Q: The target is a bacterial DUF721 domain-containing protein, with this sequence: MSWNSFKNLAKQKTYQSHTWRQAKDSLVIEHANKLLLQMLGDQAENKAQVIYFKNKILTIAVLSDEVLARLTEDKEVFIAAINEHWQQSLVTDLHFLS

The starting nanobody, numbered sequentially along its chain, is: QVQLVESGGGLVQAGGSLRLSCAASRRYSLLAVMAWFRQAPGKEREFVAKINLEDGSTTYGDSVKGRFTISRDNAEYLVYLQMDSLKPEDTAVYYCAAGHNPNADISVSGFSYWGQGTQVTVSS

Backbone model:
Amino acid sequence: MSWNSFKNLAKQKTYQSHTWRQAKDSLVIEHANKLLLQMLGDQAENKAQVIYFKNKILTIAVLSDEVLARLTEDKEVFIAAINEHWQQSLVTDLHFLS
Amino acid sequence: QVQLVESGGGLVQAGGSLRLSCAASRRYSLLAVMAWFRQAPGKEREFVAKINLEDGSTTYGDSVKGRFTISRDNAEYLVYLQMDSLKPEDTAVYYCAAGHNPNADISVSGFSYWGQGTQVTVSS
Repeated sequence: MSWNSFKNLAKQKTYQSHTWRQAKDSLVIEHANKLLLQMLGDQAENKAQVIYFKNKILTIAVLSDEVLARLTEDKEVFIAAINEHWQQSLVTDLHFLS
Repeated sequence: QVQLVESGGGLVQAGGSLRLSCAASRRYSLLAVMAWFRQAPGKEREFVAKINLEDGSTTYGDSVKGRFTISRDNAEYLVYLQMDSLKPEDTAVYYCAAGHNPNADISVSGFSYWGQGTQVTVSS
């Protein structure tokens, strides 16, 4: 999958996560993307993006086996960082599109 | 998993100084706050000091304000507690704590990760 095709898929799923009842969910996605960059640094640039949040599961598009392995290993810490920031059990799991 | 390791505890005379260190044994850029608590025999864990890792701001418990200083190594999740003008009532096990909310409450419930503690004993 090319990066351009990945970006188009990510935009499409983000657009479908509309603002009417999802204003908080959009803020959670934005915060999660900030944490993703903090965690991965240069590796996250163009190789991973949180694309939507539904049913307590964050979906993350990932283009690199190395990034996927790191996110899988540190999944628990990533979830904790989100939930502690929001002081709610908003996220229970991650789902990867790779 | 985040593991916190304290070091630097020991025996010191009243009026003396001691420096504690706390390091995350696994490097994570997602920690946002680190703190020190202490527990004397037969007492509940007491807040000592906290540092917001995002902006460097610090908060101290009333009993240590002006005598203790919390600081950090900017390059690592490594935090220090400089303890000056020590008193026998400072005798306790000192615990390092950490979390992901930079504005964490100073109660025990505000922190997700805890070290095993290091003993500080201040003799008269």

A: All structures and binding outcomes here are computed predictions, and none comes from an assay.

Q: What happens with His100Tyr and Gly110His together, both in the nanobody's CDR3?

A: His100 rests against the target's Ala80, Ala81 and Glu84, and its backbone hydrogen-bonds to Glu84, which Gly110 only grazes. Computed binding goes down sharply, and the starting design remains the parent sequence. The candidate has no reliable pose. Added bulk near Glu84 could be the trouble, but neither change can be singled out.

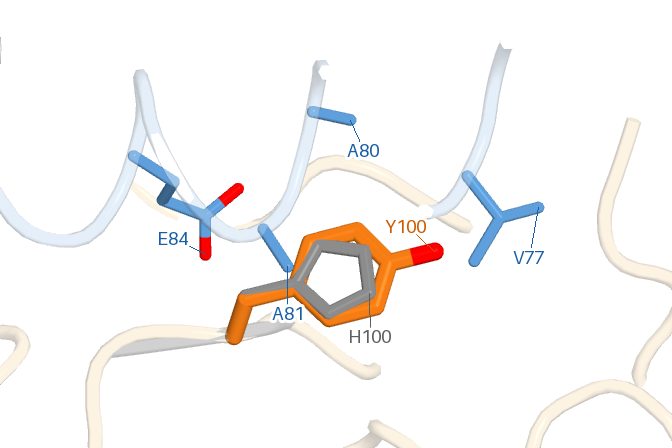
His100Tyr laid onto the earlier design's pose near Val77, Ala80, Ala81 and Glu84, with the old side chain gray, the new one orange and target residues blue. Here and below, any dashes link polar atoms that lie close in one sampled model; the text counts only contacts that most of the models share.

Q: What about Tyr28His, in CDR1?

A: Tyr28 lies against the target's Asp74. Predicted binding is essentially unchanged, so the parent sequence stays. His28 sits on the target's Met39 instead, and the binder's Leu30 picks up Val77. The new contacts may simply offset the lost one.

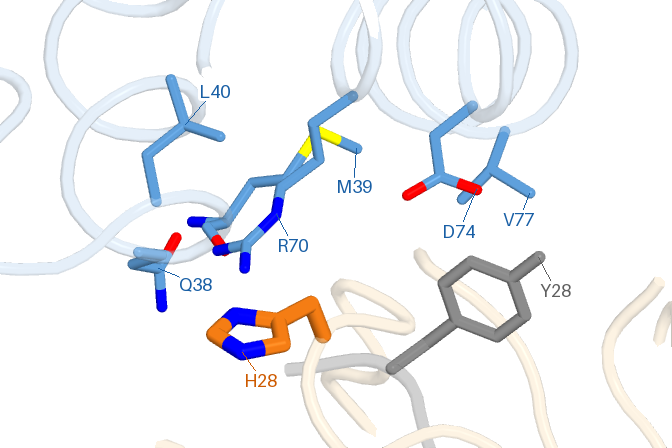
Tyr28His with the target's Gln38, Met39, Asp74 and Val77.

Q: How does His100Val fare?

A: This replaces the ring lying over the target's Ala80, Ala81 and Glu84. Predicted binding is reduced, and the change is dropped. No dependable pose emerges, but a short, branched valine probably cannot cover that stretch of helix as a flat ring does.

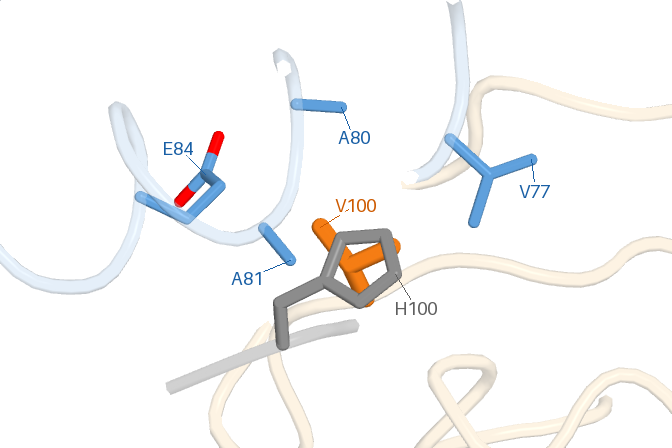
His100Val with the target's Val77, Ala80, Ala81 and Glu84.

Q: And its CDR3 neighbour, with Asn101Leu?

A: Asn101 leans on the target's Glu84. Computed binding goes down a long way, and the parent sequence stands. The candidate's placement is too uncertain to read contacts from. A purely hydrophobic side chain may be a poor neighbour for the charged glutamate.

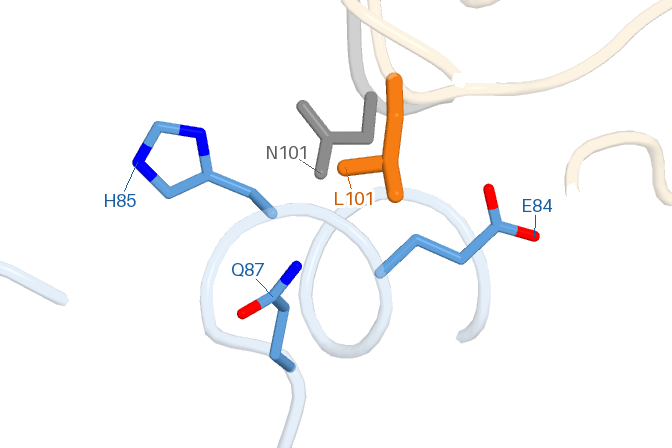
Asn101Leu with the target's Glu84, His85 and Gln87.

Q: What does Ser29Val do in CDR1?

A: Ser29 just brushes the target's Gln38. Predicted binding stays about level, and the serine is retained. Val29 grazes the target's Val77, while the binder's Tyr28 leaves Asp74. Trading one faint contact for another seems to add little.

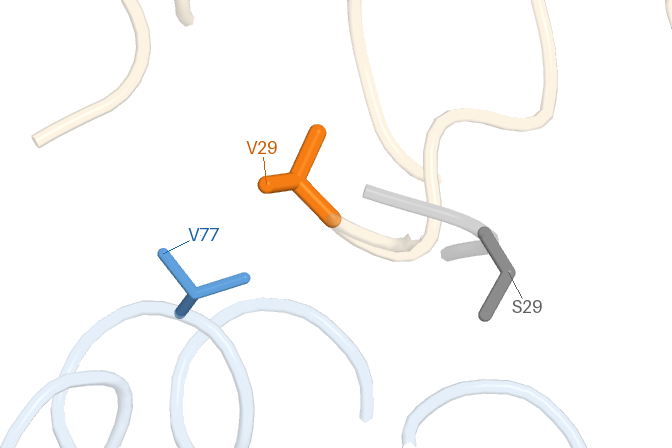
Ser29Val with the target's Val77, the old binder laid onto the new pose.

Q: And Ser29Pro?

A: It replaces the same serine, with its faint touch on the target's Gln38. Computed binding goes up, and this candidate becomes the parent sequence. The backbone of Pro29 hydrogen-bonds to Gln38, although the binder's Tyr28 comes off Asp74. Proline's ring restricts the backbone, so it may hold CDR1 in a shape that suits the target.

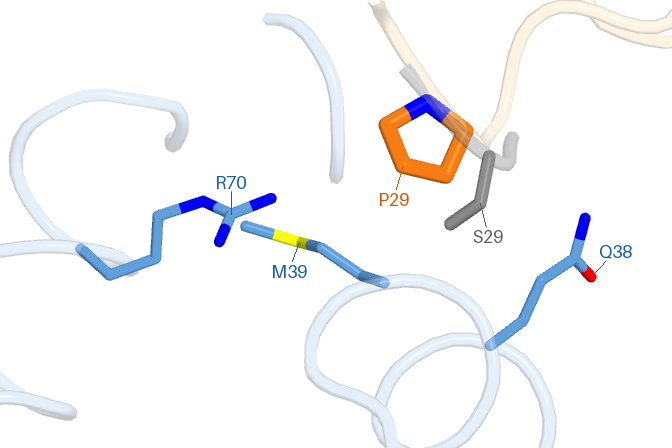
Ser29Pro with the target's Gln38, Met39 and Arg70.

Q: What comes of Tyr113Ser, in CDR3?

A: Tyr113 makes only glancing contact with the target's Glu76, Val77 and Ala80. Predicted binding is greatly reduced, so the tyrosine stays. Ser113 has no lasting contact with the target, and CDR1's contacts rearrange. The binder's Arg27 takes over the salt bridge to Asp74 from Arg26, Tyr28 loses Val77, and Pro29 gives up its Gln38 hydrogen bond while settling on Met39 and Val77. The tyrosine may therefore support the binding geometry more than its light contacts suggest.

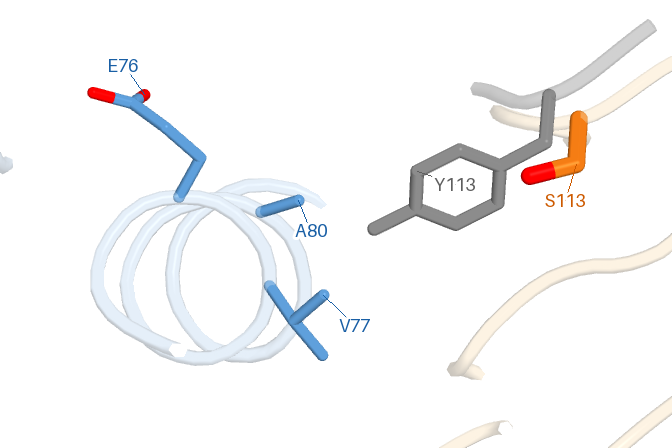
Tyr113Ser with the target's Glu76, Val77 and Ala80.

Q: How do Gly99Asn and Ser112Ala work as a pair in CDR3?

A: Gly99 skims the target's Glu84, and Ser112 hydrogen-bonds to it. Computed binding goes down steeply, and neither change is kept. There is no trustworthy pose. Alanine lacks serine's hydroxyl, and asparagine may crowd a spot that fits glycine, but the two effects cannot be separated.

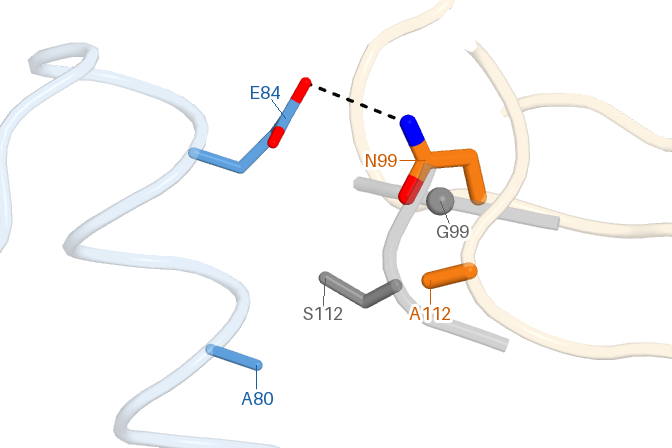
Gly99Asn and Ser112Ala with the target's Ala80 and Glu84.

Q: What about Tyr28Phe with Tyr113Asp?

A: In the current parent sequence, Tyr28 rests on the target's Val77, while Tyr113 lightly touches Glu76, Val77 and Ala80. Predicted binding is much reduced, and both tyrosines remain. The candidate finds no convincing pose. Losing the ring at 113 was already costly, and aspartate would put a negative charge near Glu76, though Tyr28Phe may contribute too.

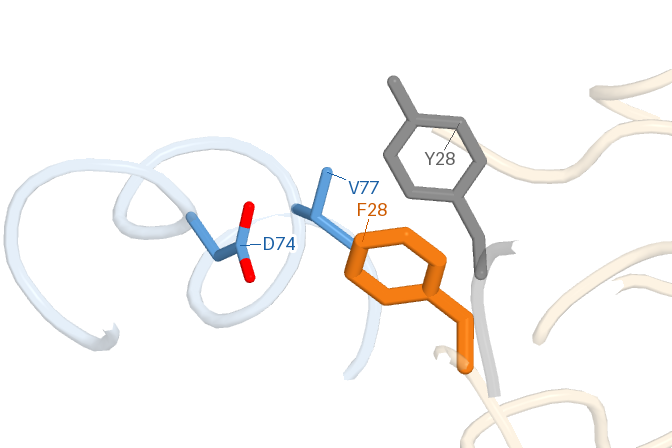
Tyr28Phe with the target's Asp74 and Val77.

Q: What is the result of His100Phe?

A: His100 covers the target's Ala80, Ala81 and Glu84, with a backbone hydrogen bond to Glu84. Predicted binding is improved, making this the new parent sequence. Phe100 covers the same residues and reaches Val77 as well. The binder's Leu30 shifts from Ala81 to Val77, and the hydrogen bonds from position 100 and Ser112 to Glu84 disappear. A nonpolar ring seems to suit this valine and alanine surface well enough to outweigh those losses. The earlier tyrosine here may have suffered from its hydroxyl or from the accompanying Gly110His.

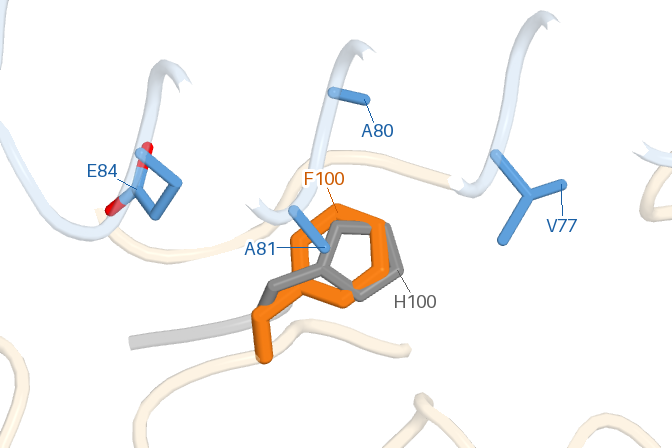
His100Phe with the target's Val77, Ala80, Ala81 and Glu84.

Q: And Tyr28Phe together with Leu30Ile, in CDR1?

A: Tyr28 sits on the target's Val77, and Leu30 nestles among Leu35, Gln38, Met39, Val77 and Phe78. Computed binding goes down heavily, leaving the parent sequence as it is. Phe28 keeps Val77, but Ile30 loses Gln38 and Met39 while gaining Ala81. The binder's Arg26 also loses a salt bridge to Glu73. Isoleucine's different branching may fit less well, although this pair alone cannot assign the blame.

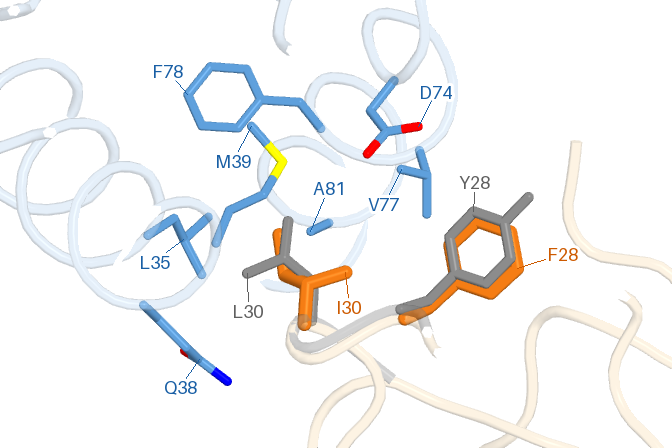
Leu30Ile and Tyr28Phe with the target's Leu35, Gln38, Met39, Val77, Phe78 and Ala81.

Q: What if Tyr28Phe comes with Phe100Arg?

A: Both original rings touch the target's Val77, and Phe100 also spans Ala80, Ala81 and Glu84. Predicted binding is sharply reduced, and the pair is discarded. No pose is well supported. Arginine could in principle pair with Glu84, but it would bring charge onto a largely nonpolar patch. That is a plausible cause, with the share of Tyr28Phe unknown.

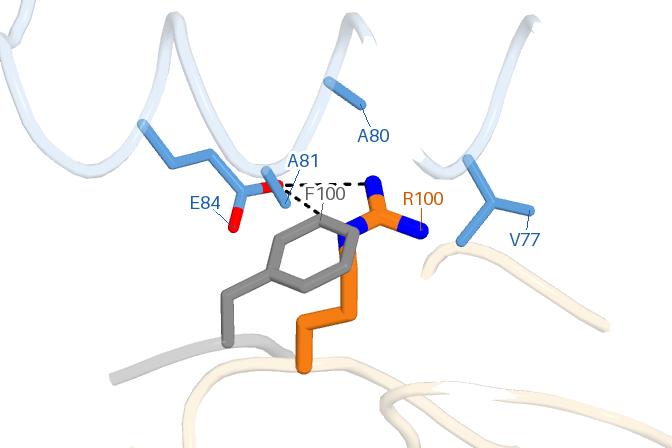
Phe100Arg with the target's Val77, Ala80, Ala81 and Glu84.

Q: How about Tyr28Lys plus Pro29Tyr?

A: Tyr28 contacts the target's Val77, while Pro29 lies on Met39 and hydrogen-bonds to Gln38 through its backbone. Computed binding goes down by a wide margin, so neither is carried forward. The pose shifts, and Lys28 makes no stable contact. Tyr29 keeps the backbone bond, presses on Gln38 and Met39, and hydrogen-bonds to Asp74. The binder's Arg27 moves onto Asp74 and Val77, taking the Asp74 salt bridge from Arg26, while Leu30 loses Gln38 and Met39. The new contacts apparently fail to make up for disturbing the loop's fit.

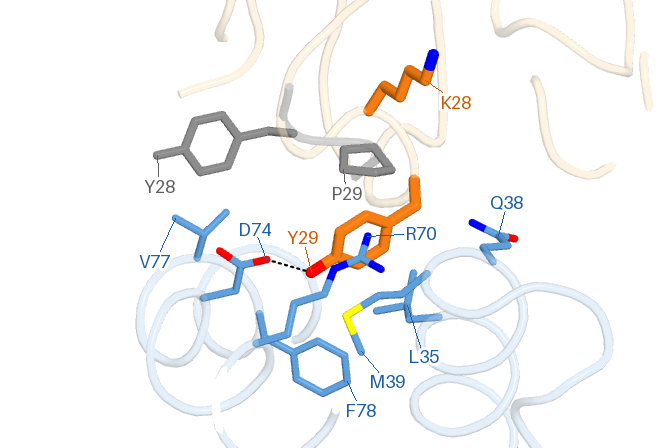
Pro29Tyr and Tyr28Lys with the target's Gln38, Met39, Asp74 and Val77.

Q: What does Leu30Ile do by itself?

A: Leu30 is in contact with the target's Leu35, Gln38, Met39, Val77 and Phe78. Predicted binding is reduced, and leucine stays. Ile30 exchanges Gln38 for Ala81 and keeps the rest. The two side chains are the same size, so shape probably matters here. The drop is smaller than with Tyr28Phe alongside, suggesting that removing the hydroxyl at 28 added a cost in that pair.

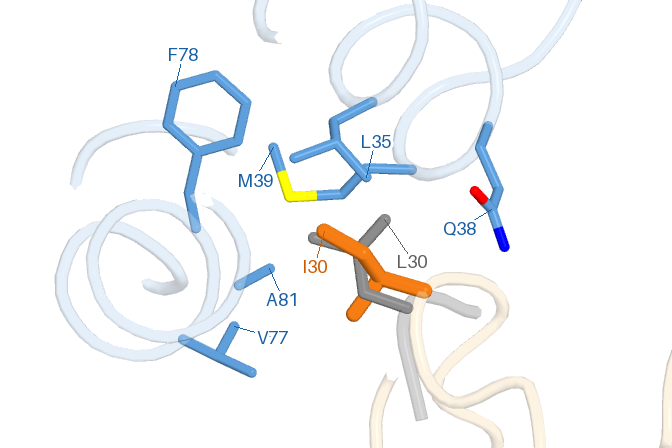
Leu30Ile with the target's Leu35, Gln38, Met39, Val77, Phe78 and Ala81.

Q: What happens with Asp105Pro and Gly110Arg, in CDR3?

A: Neither Asp105 nor Gly110 has a consistent target contact in the parent sequence. Computed binding goes up, and both changes are carried forward. Arg110 forms a salt bridge with the target's Glu84 and lies against Gln87, in a loop. Pro105 stays clear of the target. The charge pairing is the visible explanation, but proline could help by stiffening CDR3, and neither change is tested alone.

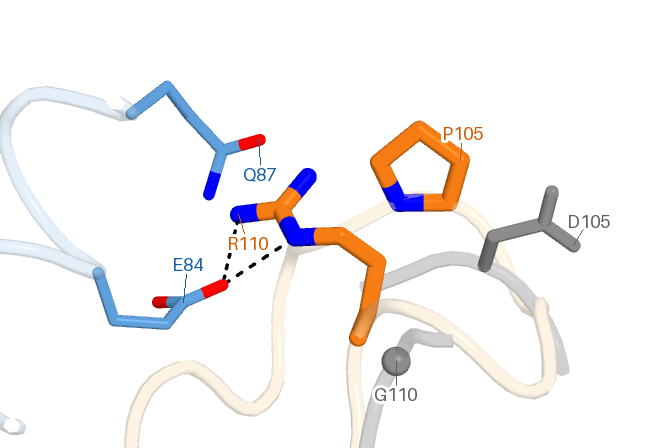
Gly110Arg and Asp105Pro with the target's Glu84 and Gln87.

Q: And Asn101Lys?

A: Asn101 now only grazes the target's Glu84. Predicted binding is about unchanged, so the asparagine remains. Lys101 rests on the target's His85 and hydrogen-bonds to it, but the binder's Arg110 loses Gln87, and the two may cancel. Taken with the leucine result, this suggests the position prefers a polar group.

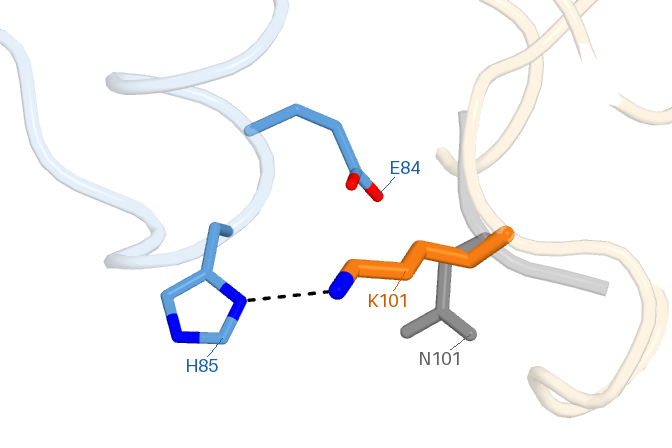
Asn101Lys with the target's Glu84 and His85.

Q: What does Pro29Gly do?

A: Pro29 sits against the target's Met39, with its backbone hydrogen-bonded to Gln38. Computed binding goes down substantially, and proline is kept. Gly29 preserves the hydrogen bond but loses Met39, while the binder's Leu30 gains Ala81. The bond alone is evidently not enough, and proline's rigidity and nonpolar ring probably account for its advantage.

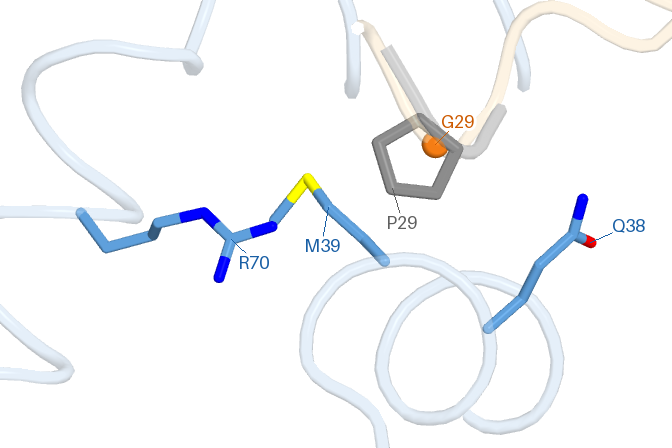
Pro29Gly with the target's Gln38, Met39 and Arg70.

Q: Which design comes out best overall?

A: The one carrying Ser29Pro, His100Phe, Asp105Pro and Gly110Arg. Its predicted binding is greatly improved over the start, and its interface is modelled with confidence. Its sequence is: QVQLVESGGGLVQAGGSLRLSCAASRRYPLLAVMAWFRQAPGKEREFVAKINLEDGSTTYGDSVKGRFTISRDNAEYLVYLQMDSLKPEDTAVYYCAAGFNPNAPISVSRFSYWGQGTQVTVSS

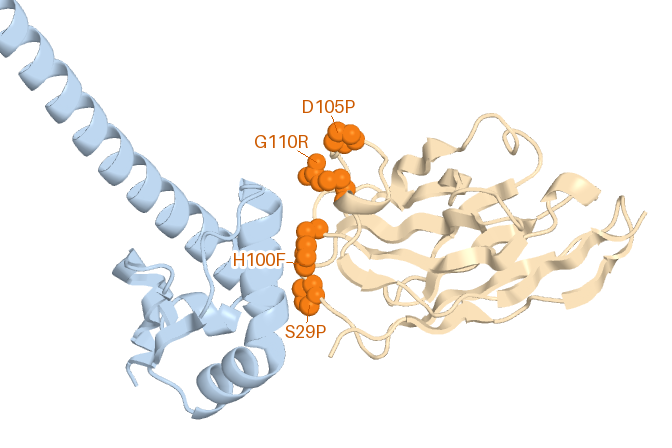
The whole final complex, with the target pale blue, the binder pale orange and the side chains that differ from the start as orange spheres.

Q: What does this target want from a binder?

A: The predictions favor nonpolar side chains on the target's helices, with positive charges at the edges. In CDR1, the binder's Leu30 fits among the target's Leu35, Gln38, Met39 and Phe78, where leucine does better than isoleucine. A rigid Pro29 lies on Met39 and hydrogen-bonds to Gln38, and Tyr28 covers Val77. In CDR3, position 100 favors a nonpolar aromatic ring across Val77, Ala80, Ala81 and Glu84. On either side, the binder's Arg26 pairs with Glu73 and Asp74, and Arg110, which arrives together with Pro105, pairs with Glu84 and touches Gln87.

The predictions also favor keeping Tyr113, despite its light contacts, and a polar residue at 101. They argue against glycine at 29, valine at 100, leucine at 101 and serine at 113. Arginine or tyrosine at 100, aspartate at 113, phenylalanine at 28, and the pairs Gly99Asn with Ser112Ala and Tyr28Lys with Pro29Tyr also look unfavorable, though that evidence comes only from combined changes.